The starting design is a nanobody that sits against a histidine phosphatase family protein from Acinetobacter. Its CDR3 loop runs along a strand near the target's C-terminus, while CDR1 and CDR2 meet neighboring helices and loops.

Target sequence: MSIFLIRHAQSEANINGRALSHASIRLSDHGKEQAKQLCELLPEIAHVIISKYHRTYQTAEPILHKYQITAEVDEHLHEFSYLSEERCANTNLDDRKQWVNAYWERMDYEYRDADDAESFADLYLRVQLFHEKIKQLAEAYVEKNLVVCTHGQFLQLLLTLKHEPQPLSRELMQNFRLDLIHWPIQNTAIFLF

Starting nanobody: EVQLVESGGGVVQPGGSLRLSCAASGFTFSKRYMSWVRQAPGKGPEWVSYISSKGSTTRYADSVKGRFTISRDNSKNTLYLQMNSLRPEDTALYYCAKPPGFPINGPPSLSSQGTLVTVSS

This is the structural model for those sequences.
């Protein structure tokens, strides 16, 4: 049994990031083509898990259609949302740059920017909860292939904790940020769990 | 600024041995897990092995388990792969990789040329 961890295909926000609600961001035309090509690279898939954000559904849609299966939504899989979504609404990258810089300069894993924002500790907890779930699924699904379609920052942390289990710390957060900047996970990159 | 430099490849007969090295610079090597990945001619990249930052945890692909040994020397910022009982199917370009590792469907963010291992009679 293989578990394929996948970052969603290119979205409209990935091209030219005017901030919208995470739920409403859709795949670009290129992203839709990536999703079709992704489906052709995978063996027969028995089960698909996605986040609550529509772009993960769109990425998985060719797989769901090919094998006539319904995706399971997992509440833990959504992207790291560390700035207030309300404050960021209808802003562009230049508008948000100072807030992004301030957040990462603070490097406080318990800090929440607003009531609608996550701390790094919040992300760590839900990544660990999902990591535990996926380990249990790996034991239960002996001969079936599973796809997990999620987001770049979520997946970055999941892979780090899979390979280097460690407690929450400032050092973990620092290394996470450096990895996001220098070695980002590409759209539709496939990792074996 | 990150640099990974592989060495130790060469031509060897089936059943032979080679030891690969990977010299790392530009990041805190001792605090990162590391991997070996290989790419055979005309094939996609294949994960070979990984080792935790302290060296206490190692894992291997089934195709190499029992024959290959990953190790590291954190005082020298160097990663190693000891390859024993080599087979023709081990012929590939070998790379070391840092986090997040290597996706199975395309070129990772590699900063190196790799080292070529050829196993032929």
């Amino acid at each position: 049994m293989s578990i394929f961890l996948i970052r969603h295909a290119q979205s409209e926000a990935n091209i030219n990031g005017r901030a919208l609600s995470h739920a409403s961001i859709r795949l670009s035309d290129h992203g839709k083509e990536q999703a079709k090509q992704l489906c052709e690279l995978l063996p027969e898939i028995a089960h698909v898990i996605i986040s609550k954000y529509h772009r993960t559904y769109q990425t998985a849609e060719p797989i769901l259609h090919k094998y006539q299966i319904t995706a399971e939504v997992d509440e833990h899989l959504h992207e790291f949302s560390y700035l207030s979504e309300e404050r960021c609404a209808n802003t562009n990258l230049d508008d948000r740059k100072q807030w992004v810089n301030a957040y990462w300069e603070r490097m406080d894993y318990e800090y929440r920017d607003a009531d609608d924002a996550e701390s790094f500790a919040d992300l760590y907890l839900r990544v660990q909860l999902f990591h535990e779930k996926i380990k249990q699924l790996a034991e239960a699904y002996v001969e079936k292939n599973l796809v997990v379609c999620t987001h770049g920052q979520f997946l970055q942390l999941l892979l780090t904790l899979k390979h280097e289990p460690q407690p929450l710390s400032r050092e973990l957060m620092q290394n996470f940020r450096l990895d996001l900047i220098h070695w980002p996970i590409q759209n539709t990159a496939i990792f074996l769990f | 600024e990150v640099q990974l430099v592989e060495s130790g490849g060469g031509v060897v007969q089936p059943g032979g041995s080679l030891r690969l090295s990977c010299a790392a610079s530009g990041f805190t090597f001792s605090k990162r897990y590391m991997s070996w990945v290989r790419q055979a001619p005309g094939k996609g990249p294949e994960w070979v092995s990984y080792i935790s930052s302290k060296g206490s945890t190692t894992r291997y692909a089934d195709s190499v388990k029992g024959r290959f040994t990953i190790s590291r020397d954190n005082s020298k910022n160097t990663l190693y792969l000891q390859m024993n009982s080599l087979r023709p199917e081990d012929t590939a370009l070998y790379y070391c990789a840092k986090p997040p590792g290597f996706p199975i469907n395309g070129p990772p963010s590699l900063s190196s040329q790799g080292t070529l291992v050829t196993v032929s009679s």

Residues are numbered sequentially along each chain, without an antibody numbering scheme. In the binder's CDR3, I104 and N105 hydrogen bond to the target's backbone. Binder Y33 and Y50 rest against target H163, and binder K31, R32 and K98 form salt bridges with target E171 or D179. All structures and effects on binding here are computational predictions, not experimental measurements. Each variant is built on, and compared with, the best design so far, called the incumbent.

The first variant combines R32N, N105D and S109M, and it scores below the starting design. R32 had paired with target D179, and N105 had bonded to the backbone of target T188 and I190, while S109 only grazed the target. Asparagine lacks arginine's charge and aspartate lacks asparagine's hydrogen bond donor, so either loss could matter. The model cannot place this variant reliably, leaving its new contacts unknown.

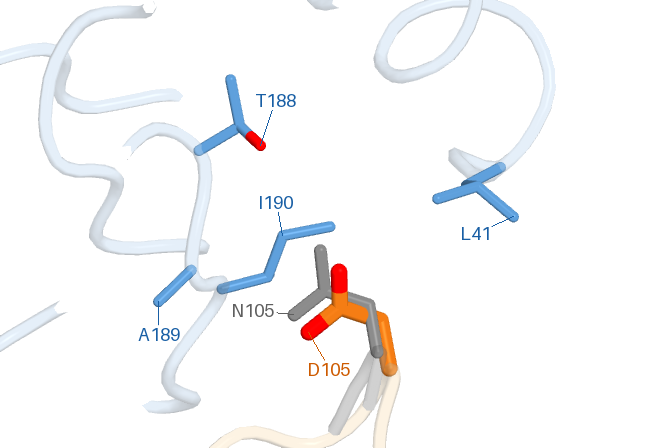
N105D beside target L41, T188, A189 and I190, with the old side chain in gray, the new one in orange and target residues in blue. Each close-up shows one of several predicted models, with close polar atoms joined by dashes; the description keeps to bonds found in a majority of the models.

Y33H, on its own, is predicted to be harmful. The tyrosine, at the end of CDR1, lay against target H163. A smaller, more polar ring may cover that residue less well, though there is no dependable pose to confirm it.

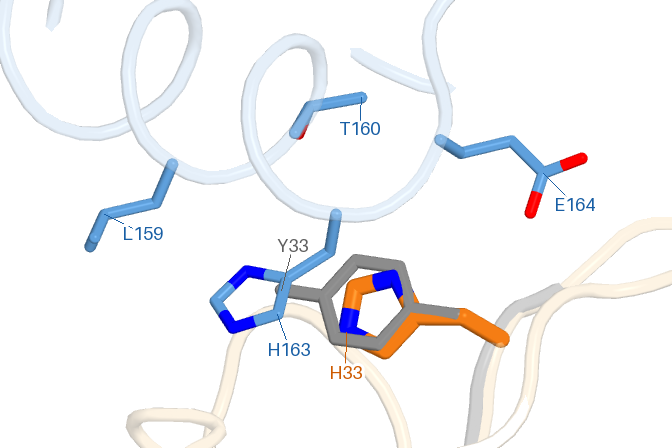
Y33H overlaid on the earlier pose, near target L159, T160, H163 and E164.

Together, K31N, R32T and R59Y are expected to reduce affinity. Replacing R59 removes a positive charge close to target K162, which in principle relieves repulsion. The other substitutions, however, remove the charges that paired CDR1 with target E171 and D179. Those losses may outweigh any relief, and the binding mode becomes uncertain.

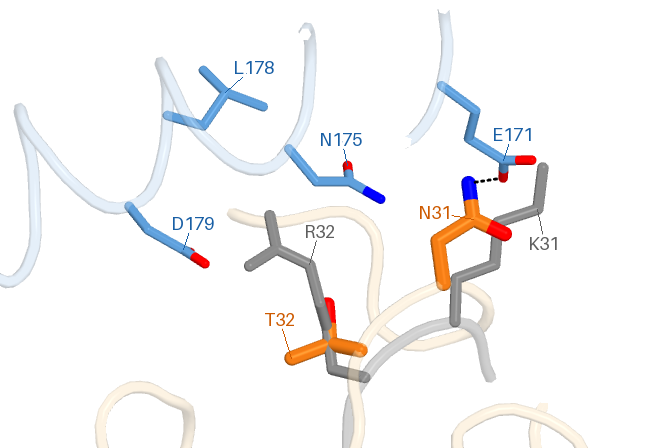
K31N and R32T with target E171, N175, L178 and D179.

Combining R32N, I104P and S109T is predicted to be severely damaging. I104 nestled against target F4, I190 and L192 and made a backbone hydrogen bond with I190. Proline constrains the backbone and has no amide hydrogen, which suits it poorly to pairing with a strand. That makes it a likely culprit, but it is not tried alone and the pose is unresolved.

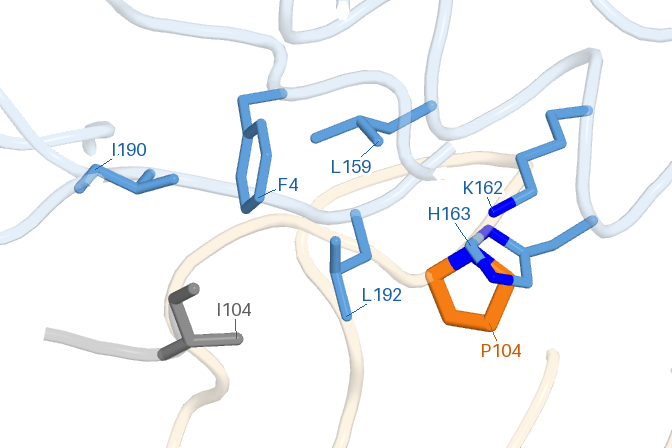
I104P overlaid on the earlier pose, near target residues including F4, I190 and L192.

A variant carrying R32Y, P100Y and N105M is less likely to bind, by the model. Compact P100 fitted against target Q156 and I185, where tyrosine would need more room, and methionine cannot reproduce the side-chain hydrogen bonds of N105. With the R32 charge also gone and no clear pose, the blame cannot be assigned.

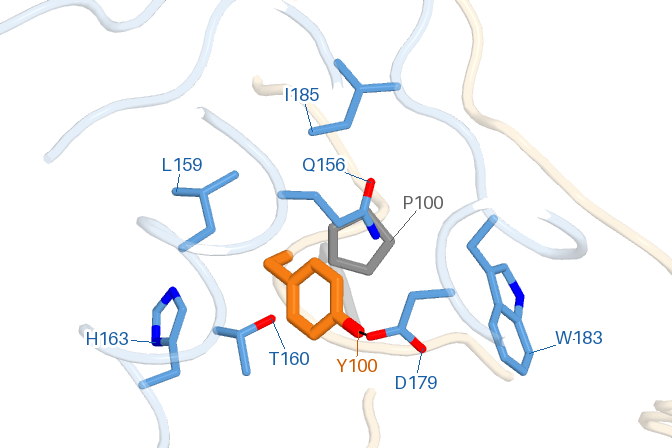
P100Y among target residues including Q156, W183 and I185.

The pair S56D and P103D is expected to enhance affinity, and both are carried forward. Position 56, in CDR2, makes no lasting target contact before or after. In CDR3, D103 keeps proline's packing against target A189 and F191 and adds a hydrogen bond to the backbone of target I190. That bond is a plausible source of the gain, although the pair is not separated. Elsewhere, binder Y33 gains a hydrogen bond to target H163, while binder K31 loses its salt bridge.

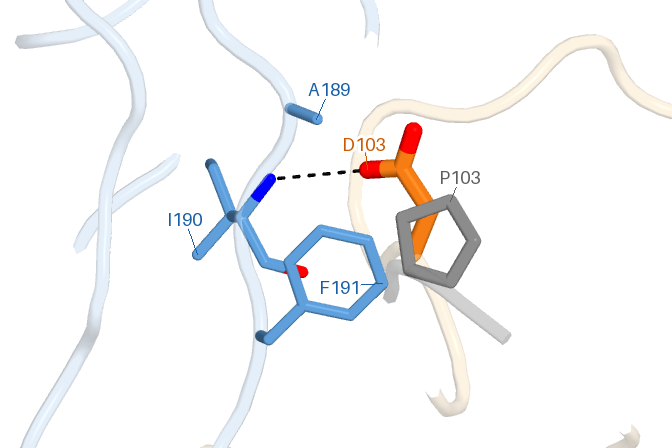
P103D beside target A189, I190 and F191.

With Y33Q and N105V, the design scores far below the new incumbent. Glutamine removes the aromatic ring that lay against target H163 and E164, and valine cannot make asparagine's hydrogen bonds to target T188. Two separate patches are probably weakened at once, and the model finds no convincing placement.

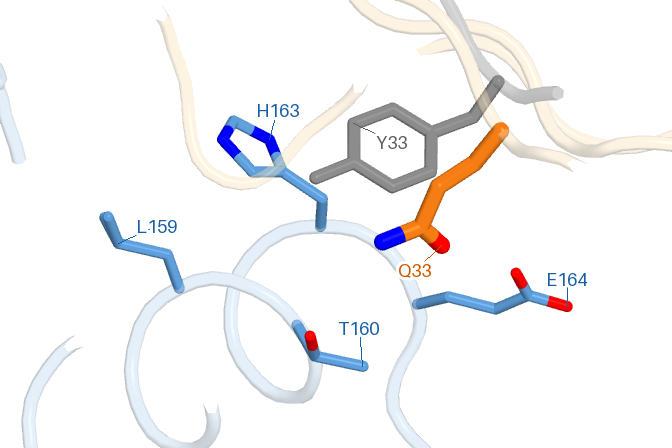
Y33Q near target L159, T160, H163 and E164.

S109D alone is predicted to be helpful and joins the incumbent. Neither serine nor aspartate holds a contact with the target at this position late in CDR3, so the benefit has no direct explanation. The shifts are around CDR2: binder Y50 gains packing against target K162 and binder S53 bonds to target E164, while hydrogen bonds to target H163 are lost.

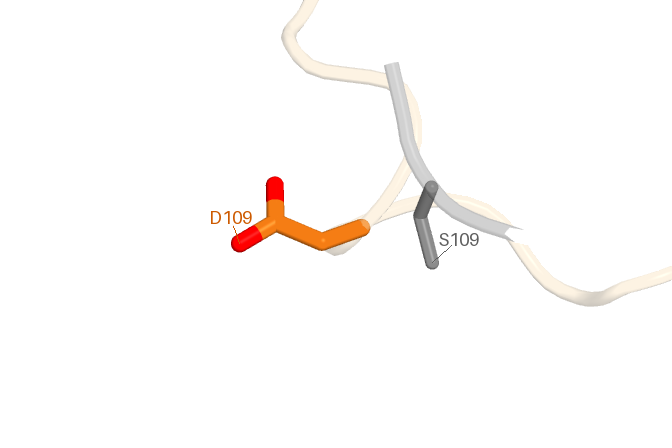
S109D, with no target residue close enough to be drawn.

The next variant brings together R32H, D103P and G106N, and it is much less likely to bind, by the model. Histidine is shorter than arginine and mostly neutral, a poor stand-in for the salt bridge to target D179. Restoring proline removes the side chain that bonded to target I190, while G106 had no regular partner. No reliable pose shows which change matters most.

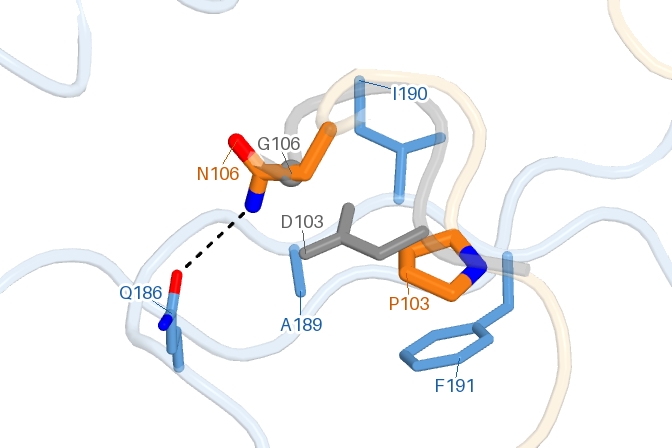
D103P and G106N with target Q186, A189, I190 and F191.

R32H by itself is expected to reduce affinity sharply. Arginine both paired with target D179 and leaned on target W183, and with histidine the model no longer settles on a binding mode. In this incumbent, the arginine's contacts appear to help hold the nanobody in place.

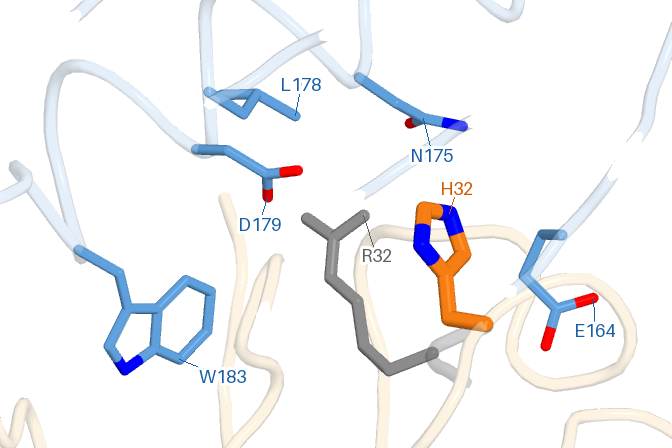
R32H near target residues including N175, D179 and W183.

K98W, at the base of CDR3, scores far below the incumbent. The lysine lay against target W183. A rigid, bulky indole may not fit where that flexible chain did, though the variant's own contacts cannot be determined.

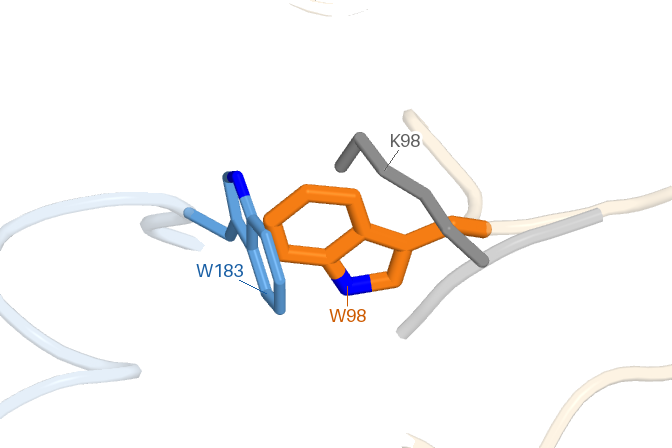
K98W overlaid on the earlier pose, beside target W183.

Making Y33H, Y50S and I104Y together is predicted to be very harmful. Both tyrosines that rested on target H163 are lost, and a larger ring replaces the isoleucine fitted against target F4, I190 and L192. Too little side chain at one patch and too much at the other is a reasonable reading, but the pose is too uncertain to check it.

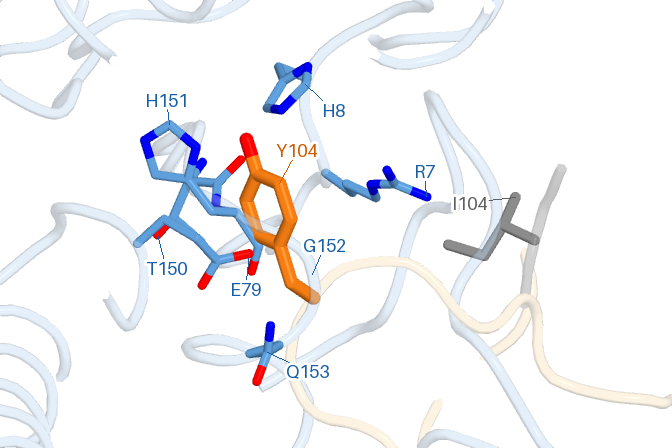
I104Y overlaid on the earlier pose, with target residues including R7, H8, E79 and H151.

R32G, S52P and G101D leave the nanobody far less likely to bind, by the model. Glycine removes the side chain that reached target D179 and W183. S52 and G101 only brushed the target, but adding a proline and removing a glycine could reshape CDR2 and CDR3. No trustworthy placement emerges.

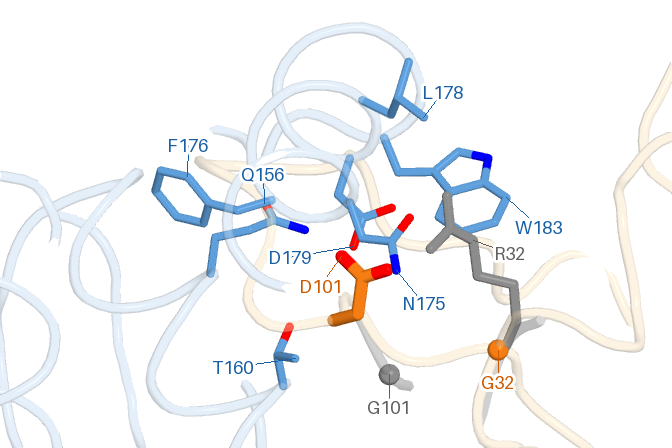
R32G and G101D overlaid on the earlier pose, near target residues including Q156, D179 and W183.

The single substitution D103M is predicted to be strongly damaging. Methionine still sits against target A189 and F191, but the hydrogen bond to the backbone of target I190 disappears, and nearby binder N105 rearranges its own bonds. Proline offered the same packing without that bond, which suggests that the polar contact is what favors aspartate here.

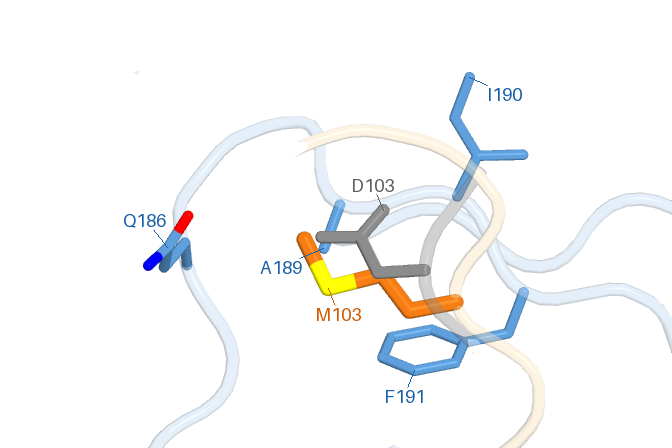
D103M beside target Q186, A189, I190 and F191.

A large drop in affinity is expected from R32S, Y50D and F102L. Serine cannot form the salt bridge to target D179, and aspartate lacks the ring that covered target K162 and H163. F102 made only glancing contact, though it might support its own loop. With the binding mode unclear, these effects cannot be separated.

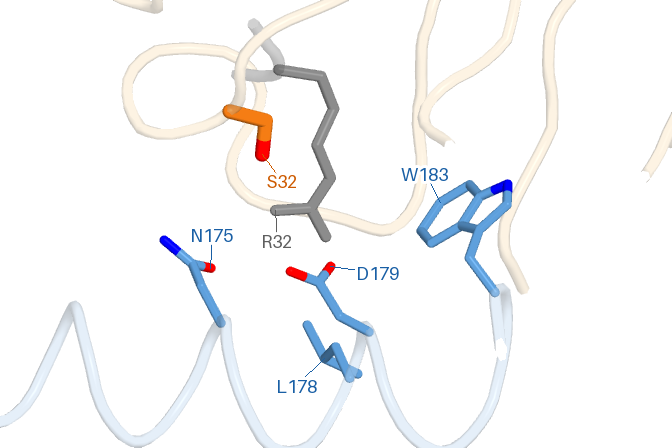
R32S near target N175, L178, D179 and W183.

The variant with Y33V and P99Y also scores far below the incumbent. Valine has much less reach than the tyrosine that touched target T160 and H163. P99 lay against target W183, and replacing it may disturb both that contact and the shape of CDR3. The model gives no firm pose to test either idea.

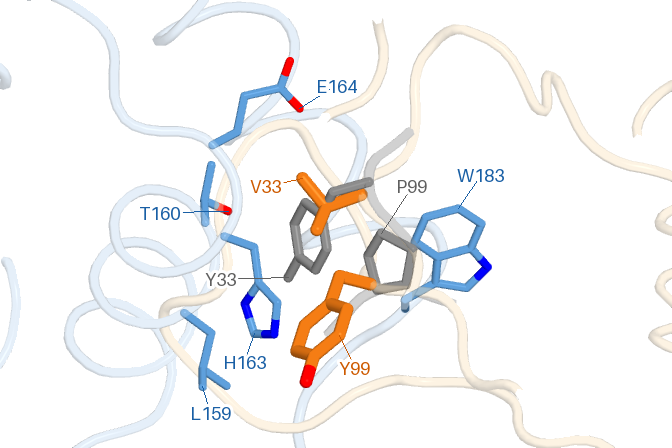
Y33V and P99Y overlaid on the earlier pose, near target residues including T160, H163 and W183.

R32H combined with P107R and P108S is predicted to be advantageous, and all three are kept. H32 gives up the salt bridge to target D179 but stays against target W183, which binder P100 now touches too. Positions 107 and 108 have no persistent target contact before or after. Since R32H alone fares so badly in the same background, one or both CDR3 substitutions evidently compensate. Perhaps removing the prolines lets the loop settle in a way that makes the salt bridge dispensable, but the contacts do not establish this.

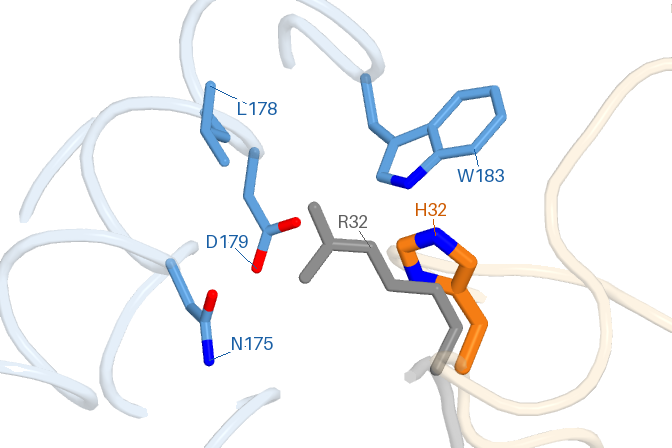
R32H with target N175, L178, D179 and W183.

This last variant is the best overall. It carries R32H, S56D, P103D, P107R, P108S and S109D, scores far above the starting design, and has a confidently predicted interface.

Final nanobody: EVQLVESGGGVVQPGGSLRLSCAASGFTFSKHYMSWVRQAPGKGPEWVSYISSKGDTTRYADSVKGRFTISRDNSKNTLYLQMNSLRPEDTALYYCAKPPGFDINGRSDLSSQGTLVTVSS

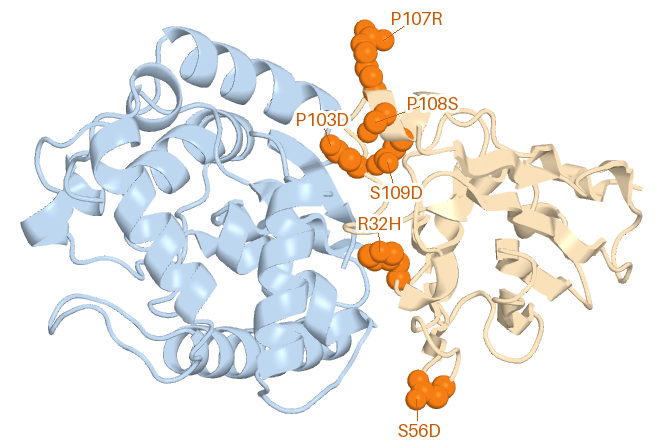
The final complex, with the target in pale blue, the binder in pale orange and side chains that differ from the start as orange spheres.

Against this target, the predictions favor a CDR3 that grips the C-terminal strand through both packing and hydrogen bonds. That means aspartate at binder position 103 to bond to target I190, a branched hydrophobic residue at 104 against target F4, I190 and L192, and asparagine at 105 to bond to target T188. They also favor tyrosines at binder positions 33 and 50 around target H163, with serine at 53 bonding to target E164. Target W183 forms a third patch, surrounded by binder V2, F27, H32, K98, P99 and P100.

The clearest things to avoid are methionine at 103, tryptophan at 98 and losing the tyrosine at 33. Proline or tyrosine at 104 and replacements at 105 also look unfavorable, though they appear only in combinations. Position 32 depends on its context: the predictions favor arginine while prolines occupy 107 and 108, and accept histidine once those become arginine and serine. Binder positions 107 to 109 therefore deserve attention, even though they make no lasting contact with the target.